# Reshaping a nanobody paratope against a helical DUF1492 protein

The target is a DUF1492 domain-containing protein from the bacterium Gottschalkiaceae bacterium SANA; the chain shown may be one domain of it. The binder is a nanobody, a single antibody domain that reaches its target mainly through three loops, CDR1, CDR2 and CDR3. The structures and binding effects described here are all computed predictions, not measurements.

Target sequence: MEVVKCYEKLCREIENYETRLESLIAQKEGIMKRWLKPLGDIQGIDYTRTRVQGGRQRLDMEEELFRLGETEKNIEKYQALLEKLHGSLSRMKEQIDEMKGLEYKISFMKRVEGKSLLVISEELNYSYGYIRKLSSEMSG

Starting binder sequence: QVQLVESGGGLVQAEGSLRLSCLVSGDFPRHSELGWYRQAPGKQREFVARIYGTYFPDYADSVRGRFTISKDNSKKTLYLQMGSLQPEDTAVYYCRLEGILSYWGQGTQVTVSS

This is the structural model for those sequences.
Amino acid sequence: MEVVKCYEKLCREIENYETRLESLIAQKEGIMKRWLKPLGDIQGIDYTRTRVQGGRQRLDMEEELFRLGETEKNIEKYQALLEKLHGSLSRMKEQIDEMKGLEYKISFMKRVEGKSLLVISEELNYSYGYIRKLSSEMSG
Amino acid sequence: QVQLVESGGGLVQAEGSLRLSCLVSGDFPRHSELGWYRQAPGKQREFVARIYGTYFPDYADSVRGRFTISKDNSKKTLYLQMGSLQPEDTAVYYCRLEGILSYWGQGTQVTVSS
Repeated sequence: MEVVKCYEKLCREIENYETRLESLIAQKEGIMKRWLKPLGDIQGIDYTRTRVQGGRQRLDMEEELFRLGETEKNIEKYQALLEKLHGSLSRMKEQIDEMKGLEYKISFMKRVEGKSLLVISEELNYSYGYIRKLSSEMSG
Repeated sequence: QVQLVESGGGLVQAEGSLRLSCLVSGDFPRHSELGWYRQAPGKQREFVARIYGTYFPDYADSVRGRFTISKDNSKKTLYLQMGSLQPEDTAVYYCRLEGILSYWGQGTQVTVSS
């Protein structure tokens, strides 16, 4: 059961880092949308706002290009980290798949897949009472 | 309970394109491995593509560069964009969710005529 708990923890880490990666990707897209939109479609620019902000917009552009570069570095960092974590997860899954015993399957389905004991009993083709008994006997 | 339903198959001429969809109903972890497999008549089911998480695809050599796997977590849908299709791509395509058990859809037929 120790490996299933470790697998569950790694899954939570991966989900956290994917959320951070999504935020960084959204930040990059926001920066690019602000930059590329004025450069690629002048008709899409609010000319009243642009003319008032002429000099400030040039300084904002330089700052946003720096932020884009930093955002891209962070995206690459989290992509590399996530690639390693998915590799570790896959190796742990292979270990779990090699384990014998219904208890490991119940533990994985409950902890990692978030399934109810009723659903577990239906999918494994056991009675609910038997699955509930095994689940209660695990020091889980 | 997890159910997978494929759609988007059909008859297409060589060099054509198709987009397969797989709707995954039920709750499943976001980190779950989703993939596409295919089986031609009289052959063993073979790997086509899989995606780890949202951003980490892996492809069979026979389809690399022609097929693109992706998923939309909000729609719980897995996609396979198939381009430059050839007659040897003719098969029933199956969506798979990797858990402690493998969960498979019923399949969708793709037929590529010469």

Residues are numbered sequentially along each chain as shown, not by an antibody scheme.

## The site and the starting interface

The target's site is almost entirely helical. One stretch presents acidic residues, E15, E18 and E22, beside the less polar C11, I14, L21 and I25. H86 and L89 lie nearby, with L82 and E83. A further region offers K93, D97, K105, F108, M109 and E113.

In the starting model, the binder's CDR1 places R30 in salt bridges with target E18 and E22. CDR2 supplies Y52 against H86, Y55 against L21, E22 and I25, and F56 against L82, E83 and H86. CDR3 inserts I100 among K105, F108 and M109. Each variant below is compared with the parent sequence, the best design so far, which changes only where the text says so.

## Y55V

Y55, in CDR2, becomes valine. If the binder is given Y55V, it will likely bind the target about as well as before. The tyrosine touches target L21, E22 and I25 and hydrogen-bonds to E22. Valine gives up that hydrogen bond but still rests against E18 and L21, so the remaining nonpolar contact may be enough. The parent sequence stays as it was.

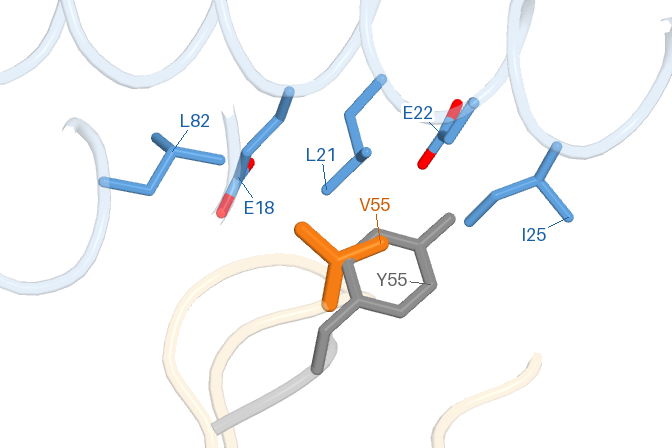
Y55V in close-up, with the old side chain gray, the new one orange and target residues blue, among them E18, L21, E22 and I25. In every panel, a dashed line is a polar contact in that particular model; the discussion ignores those that don't recur across predictions.

## Y52E and I100L

This variant changes two loops: Y52E in CDR2 and I100L in CDR3. The short version for the pair is likely much worse binding. In the parent sequence, Y52 lies against target H86, while I100 touches K105, F108 and M109 and its backbone hydrogen-bonds to E113. The model settles on no reliable placement for the variant, so its contacts cannot explain the drop, and the pair alone cannot say which change matters more. Neither is kept.

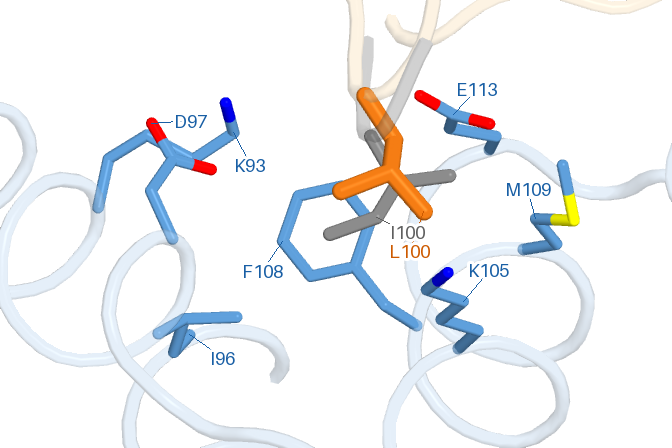
I100L in close-up, near target residues K105, F108, M109 and E113.

## I100N

Here I100 of CDR3 becomes asparagine, with nothing else altered. Set against the parent sequence, I100N is predicted to be far worse. Isoleucine is nonpolar and sits beside target F108 and M109; asparagine is polar, and probably a poor substitute in that setting. The predicted placement is again unreliable, so this rests on the lost contacts alone. The parent sequence keeps I100.

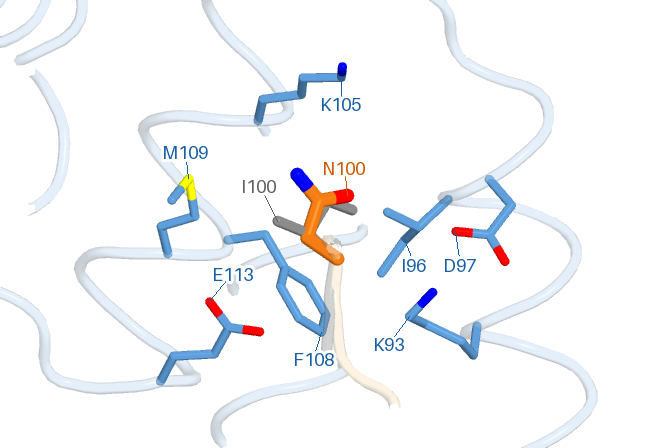
I100N in close-up, near target residues K105, F108, M109 and E113.

## Y55K

Y55 in CDR2 is now replaced by lysine. Introducing Y55K into the binder roughly keeps its predicted affinity for the target. Lysine makes only slight contact with target I25, and the tyrosine's hydrogen bond to E22 disappears. Elsewhere, binder R30 gains contact with target E113 and H31 with V112, which may offset the loss. With valine also tolerated, the position looks forgiving. Y55 remains in the parent sequence.

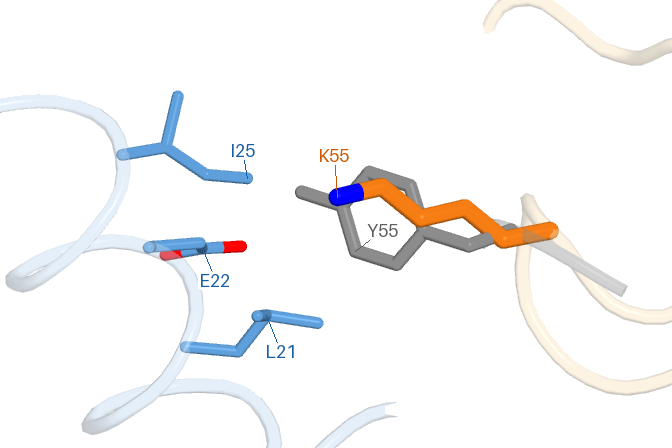
Y55K in close-up, beside target residues L21, E22 and I25.

## G53F and I100Y

G53F in CDR2 is combined with I100Y in CDR3. Carrying both, the binder is predicted to bind the target less readily. F53 gains broad contact with target C11, I14, E15, E18, H86 and L89, where glycine made almost none. Y100 keeps K105, F108 and the backbone hydrogen bond to E113 but loses M109. Binder Y52 also leaves H86, and E98 loses its salt bridge with K93. The new contacts apparently do not repay these losses, though the two changes cannot be separated. Both are dropped.

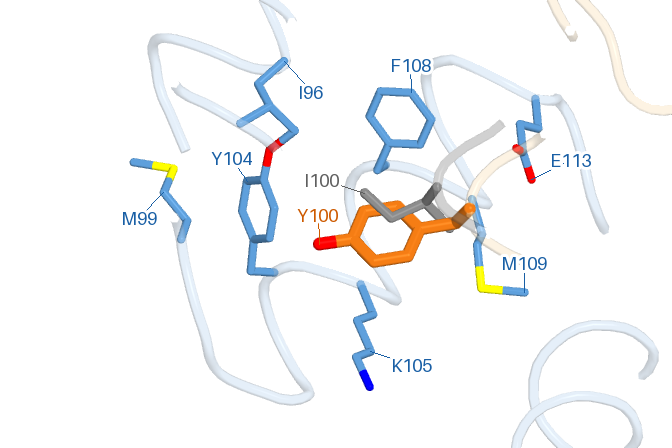
I100Y in close-up, near target residues K105, F108, M109 and E113.

## P29V and G99P

P29V in CDR1 joins G99P in CDR3. If the binder is given both, it will likely bind the target much worse. P29 sits against target V112 and E113, and the backbone of G99 hydrogen-bonds to K93. Proline is far more rigid than glycine, which may not suit this loop, but the model gives no trustworthy placement and the pair does not isolate either change. The parent sequence is unchanged.

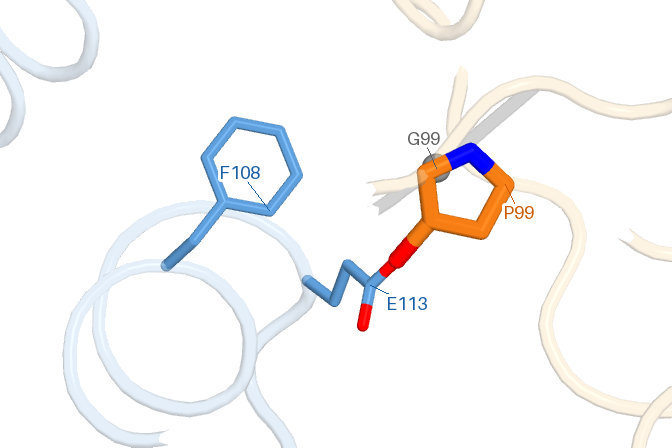
G99P in close-up, near target residues F108 and E113.

## G53L and L101Y

G53L in CDR2 is paired with L101Y in CDR3. The short version for this pair is likely much worse binding. Before the changes, G53 only grazes target E18 and H86, and L101 lies against E123. Both replacements are larger, so crowding is possible, but no dependable placement emerges to test that idea. Neither change enters the parent sequence.

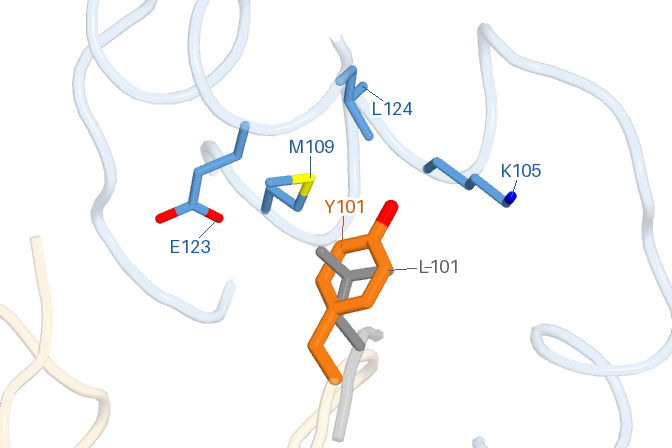
L101Y in close-up, near target residues K105, M109, E123 and L124.

## I100R

I100 in CDR3 becomes arginine. Set against the parent sequence, I100R is predicted to be far worse. Arginine brings a positive charge and a long side chain to a spot where isoleucine meets target K105, F108 and M109. Charge next to K105 and nonpolar neighbors is probably unwelcome, although the variant has no reliable placement of its own. I100 stays.

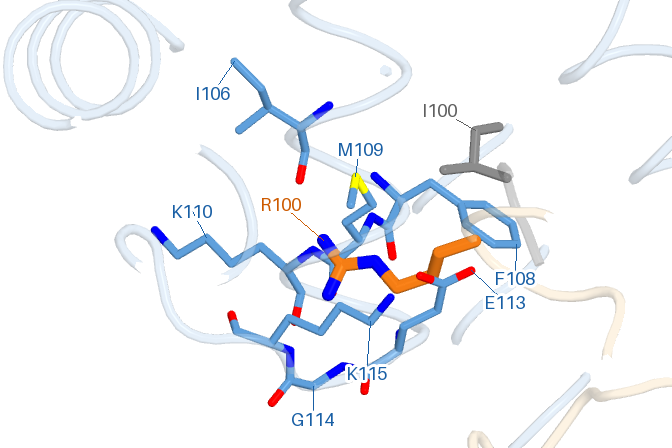
I100R laid onto the earlier design's pose, near target residues F108, M109, K110 and E113.

## Y55V and L101R

Y55V returns, now together with L101R in CDR3. Introducing the pair into the binder sharply lowers its predicted affinity for the target. Y55V alone made little difference, so suspicion falls on L101R, or on the way the two combine. L101 touches target E123 in the parent sequence. An opposite charge might seem attractive there, yet the prediction does not reward it, and without a confident placement the contacts do not say why. The pair is discarded.

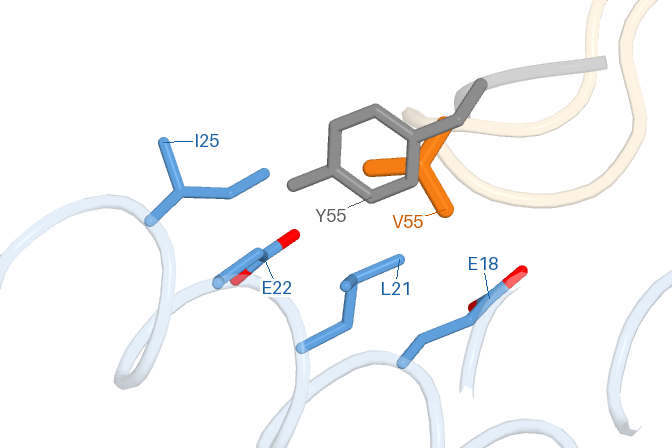
Y55V in close-up, beside target residues E18, L21, E22 and I25.

## G99T

G99 in CDR3 becomes threonine. With G99T, the binder is predicted to bind the target less readily. The backbone hydrogen bond to target K93 survives, and threonine adds a hydrogen bond and contact with E113. Meanwhile binder P29 loses E113 and L101 loses E123. Even a modest side chain seems to cost more than it contributes here. The parent sequence retains glycine.

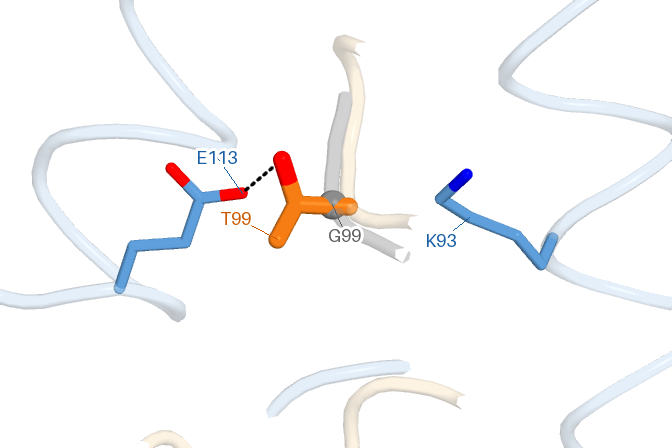
G99T in close-up, near target residues K93 and E113.

## Y52E

Y52E of CDR2 now appears without a partner. If the binder is given Y52E, it will likely bind the target worse. Glutamate still touches target H86 and forms hydrogen bonds to H86 and S90, so the listed contacts do not show a simple loss. The missing aromatic ring is a possible reason. The predicted drop is smaller than for Y52E with I100L, which hints that the leucine, or the combination, adds harm. Y52 is retained.

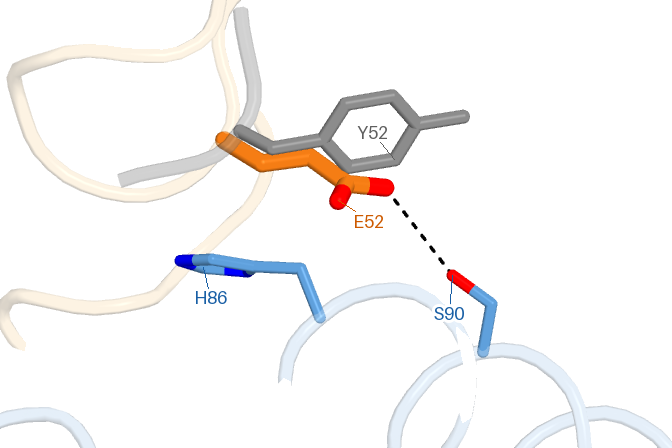
Y52E in close-up, beside target residues H86 and S90.

## G99Y

G99 in CDR3 is replaced by tyrosine. The short version for G99Y is likely much worse binding. Glycine has no side chain, while tyrosine has a large one, and bulk probably fits poorly at this point; threonine, smaller, cost less. The model offers no firm placement, so the clash itself is not shown. Glycine remains in the parent sequence.

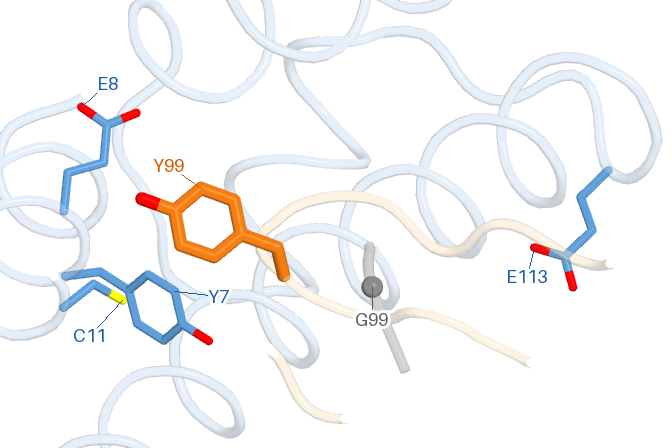
G99Y in close-up, near target residues Y7, E8, C11 and E113.

## T54R

T54, in CDR2, becomes arginine. Set against the parent sequence, T54R is predicted to be better. Threonine's contact is a backbone hydrogen bond to target E18. Arginine keeps it and adds salt bridges with E18 and E22 and a hydrogen bond to T19. Positive charge facing two acidic residues is the likely reason, even though binder Y55 loses its hydrogen bond to E22 and L101 its contact with E123. T54R is carried forward into the new parent sequence.

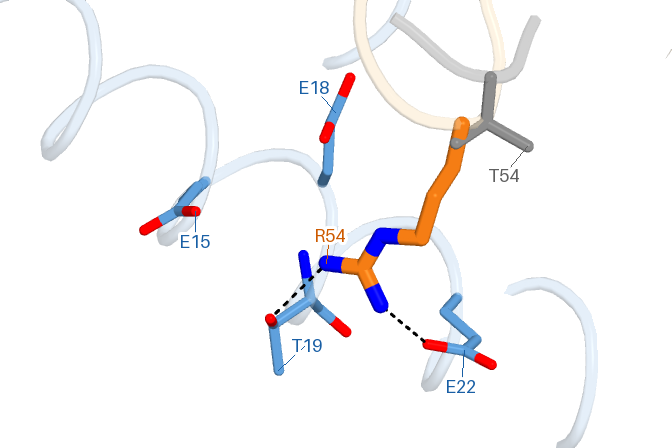
T54R in close-up, near target residues E15, E18, T19 and E22.

## R30L and G53A

R30L in CDR1 is combined with G53A in CDR2. Introducing both into the binder sharply lowers its predicted affinity for the target. In the current parent sequence, R30 contacts target E113 and makes a backbone-to-backbone hydrogen bond with it, though it also lies near the like-charged R12. Leucine only skims E15, V112 and E113, and A53 adds little. Loss of the positive charge may contribute, but the pair leaves the blame shared. Both changes are set aside.

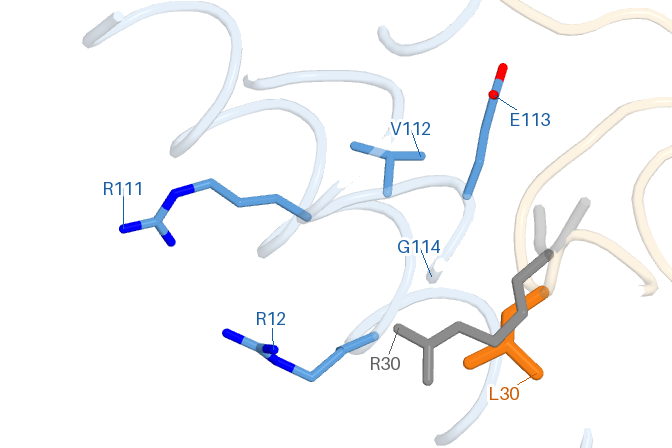
R30L in close-up, near target residues R12, V112 and E113.

## Y52V

Y52 in CDR2 becomes valine. With Y52V, the binder is predicted to bind the target less readily. In this parent sequence, tyrosine spans target I14, H86 and L89; valine reaches only H86. The smaller side chain probably leaves part of that surface uncovered. Like glutamate, valine lacks the aromatic ring. Y52 stays.

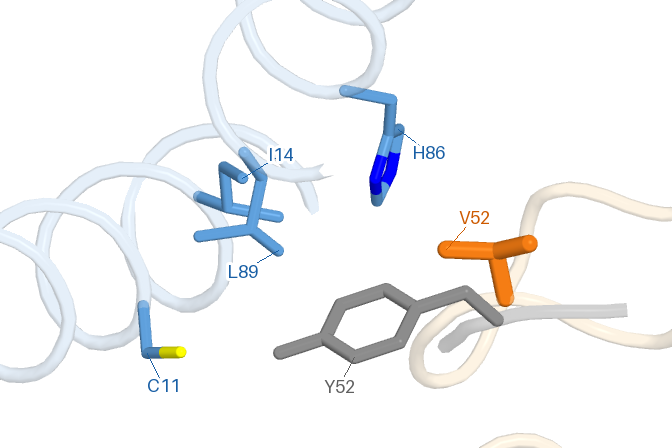
Y52V in close-up, near target residues C11, I14, H86 and L89.

## F28Y and F56L

F28Y in CDR1 accompanies F56L in CDR2. If the binder is given both, it will likely bind the target better. Residue 28 has no steady target contact before or after. L56 keeps the same neighbors as phenylalanine, L82, E83 and H86. Elsewhere, binder R30 gains a salt bridge with target E15, while R54 gives up its salt bridge with E18. These contacts do not clearly explain the gain, and neither change can claim it alone. Both are carried forward into the parent sequence, alongside T54R.

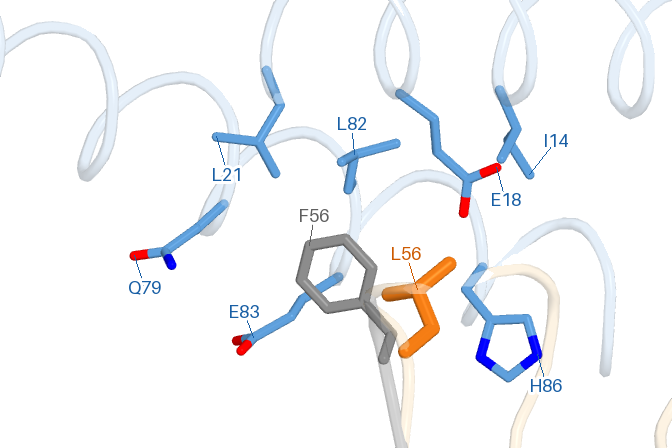
F56L in close-up, near target residues L82, E83 and H86.

## H31L

H31 in CDR1 becomes leucine. The short version for H31L is likely worse binding. Histidine touches target C11 and V112; leucine shifts to C11, I14 and E15. At the same time, binder P29 loses K115, and R30 loses its contact and backbone hydrogen bond with E113. The losses around CDR1 may outweigh leucine's own new contacts. The parent sequence keeps H31.

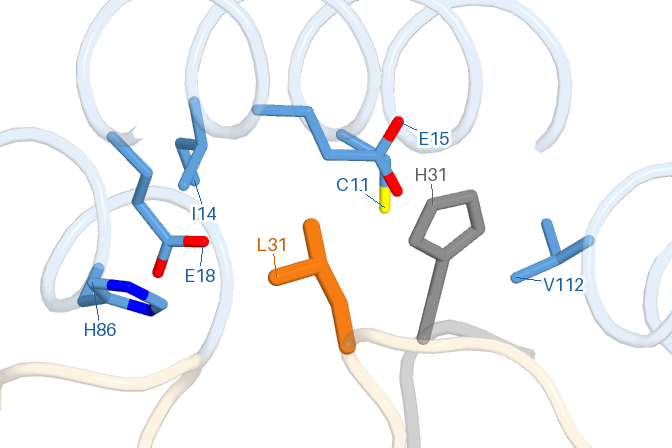
H31L in close-up, near target residues C11, I14, E15 and V112.

## The final design

The best design is therefore the starting nanobody with F28Y, T54R and F56L. It is predicted to bind far better than the start, with moderate confidence in its modelled interface.

Final binder sequence: QVQLVESGGGLVQAEGSLRLSCLVSGDYPRHSELGWYRQAPGKQREFVARIYGRYLPDYADSVRGRFTISKDNSKKTLYLQMGSLQPEDTAVYYCRLEGILSYWGQGTQVTVSS

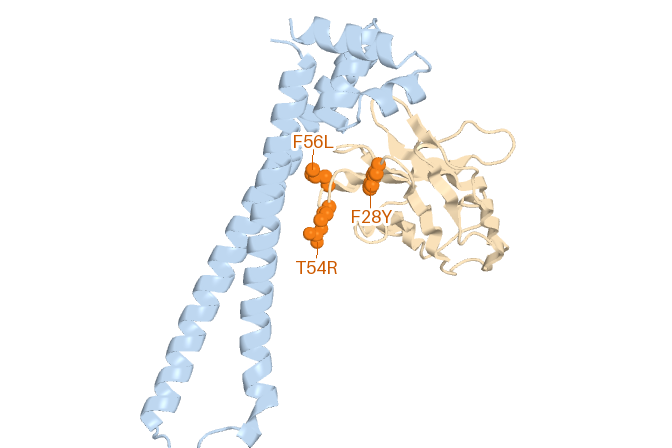
The whole final complex, with the target pale blue, the binder pale orange and the side chains that differ from the start shown as orange spheres.

## What this target wants from a binder

The predictions favor a positive charge facing the target's acidic helix. Arginine at binder position 54 is the clearest case, tested alone and modelled in the final design with a salt bridge to E22. R30, paired there with E15, also looks worth keeping, though its replacement was tried only alongside G53A.

In CDR3, they favor isoleucine at position 100, against target K105, F108 and M109. Asparagine and arginine both fare far worse there; leucine and tyrosine were tried only in company, so their own cost is uncertain. Position 99 favors glycine: threonine is predicted to be worse and tyrosine far worse, and proline appeared only in a poor pair. At position 101, leucine is the safer choice, with arginine the more suspect of two replacements that were never isolated.

In CDR2, they favor tyrosine at position 52, where it covers I14, H86 and L89; neither glutamate's hydrogen bonds nor valine's smaller nonpolar surface makes up for it. Position 55 is tolerant, since valine and lysine both score about as well as tyrosine. Leucine at 56 is compatible with strong predicted binding, but its share of the gain is unresolved from that of F28Y. Larger residues at position 53 appeared only in losing pairs, so filling that spot is a risk rather than a proven fault. In CDR1, histidine at 31 is preferred to leucine.

The broader lesson is to match charge to the acidic helix, keep a nonpolar side chain at position 100, and avoid adding bulk at position 99. New contacts are not sufficient evidence of improvement: several variants gain them and are still predicted to bind worse.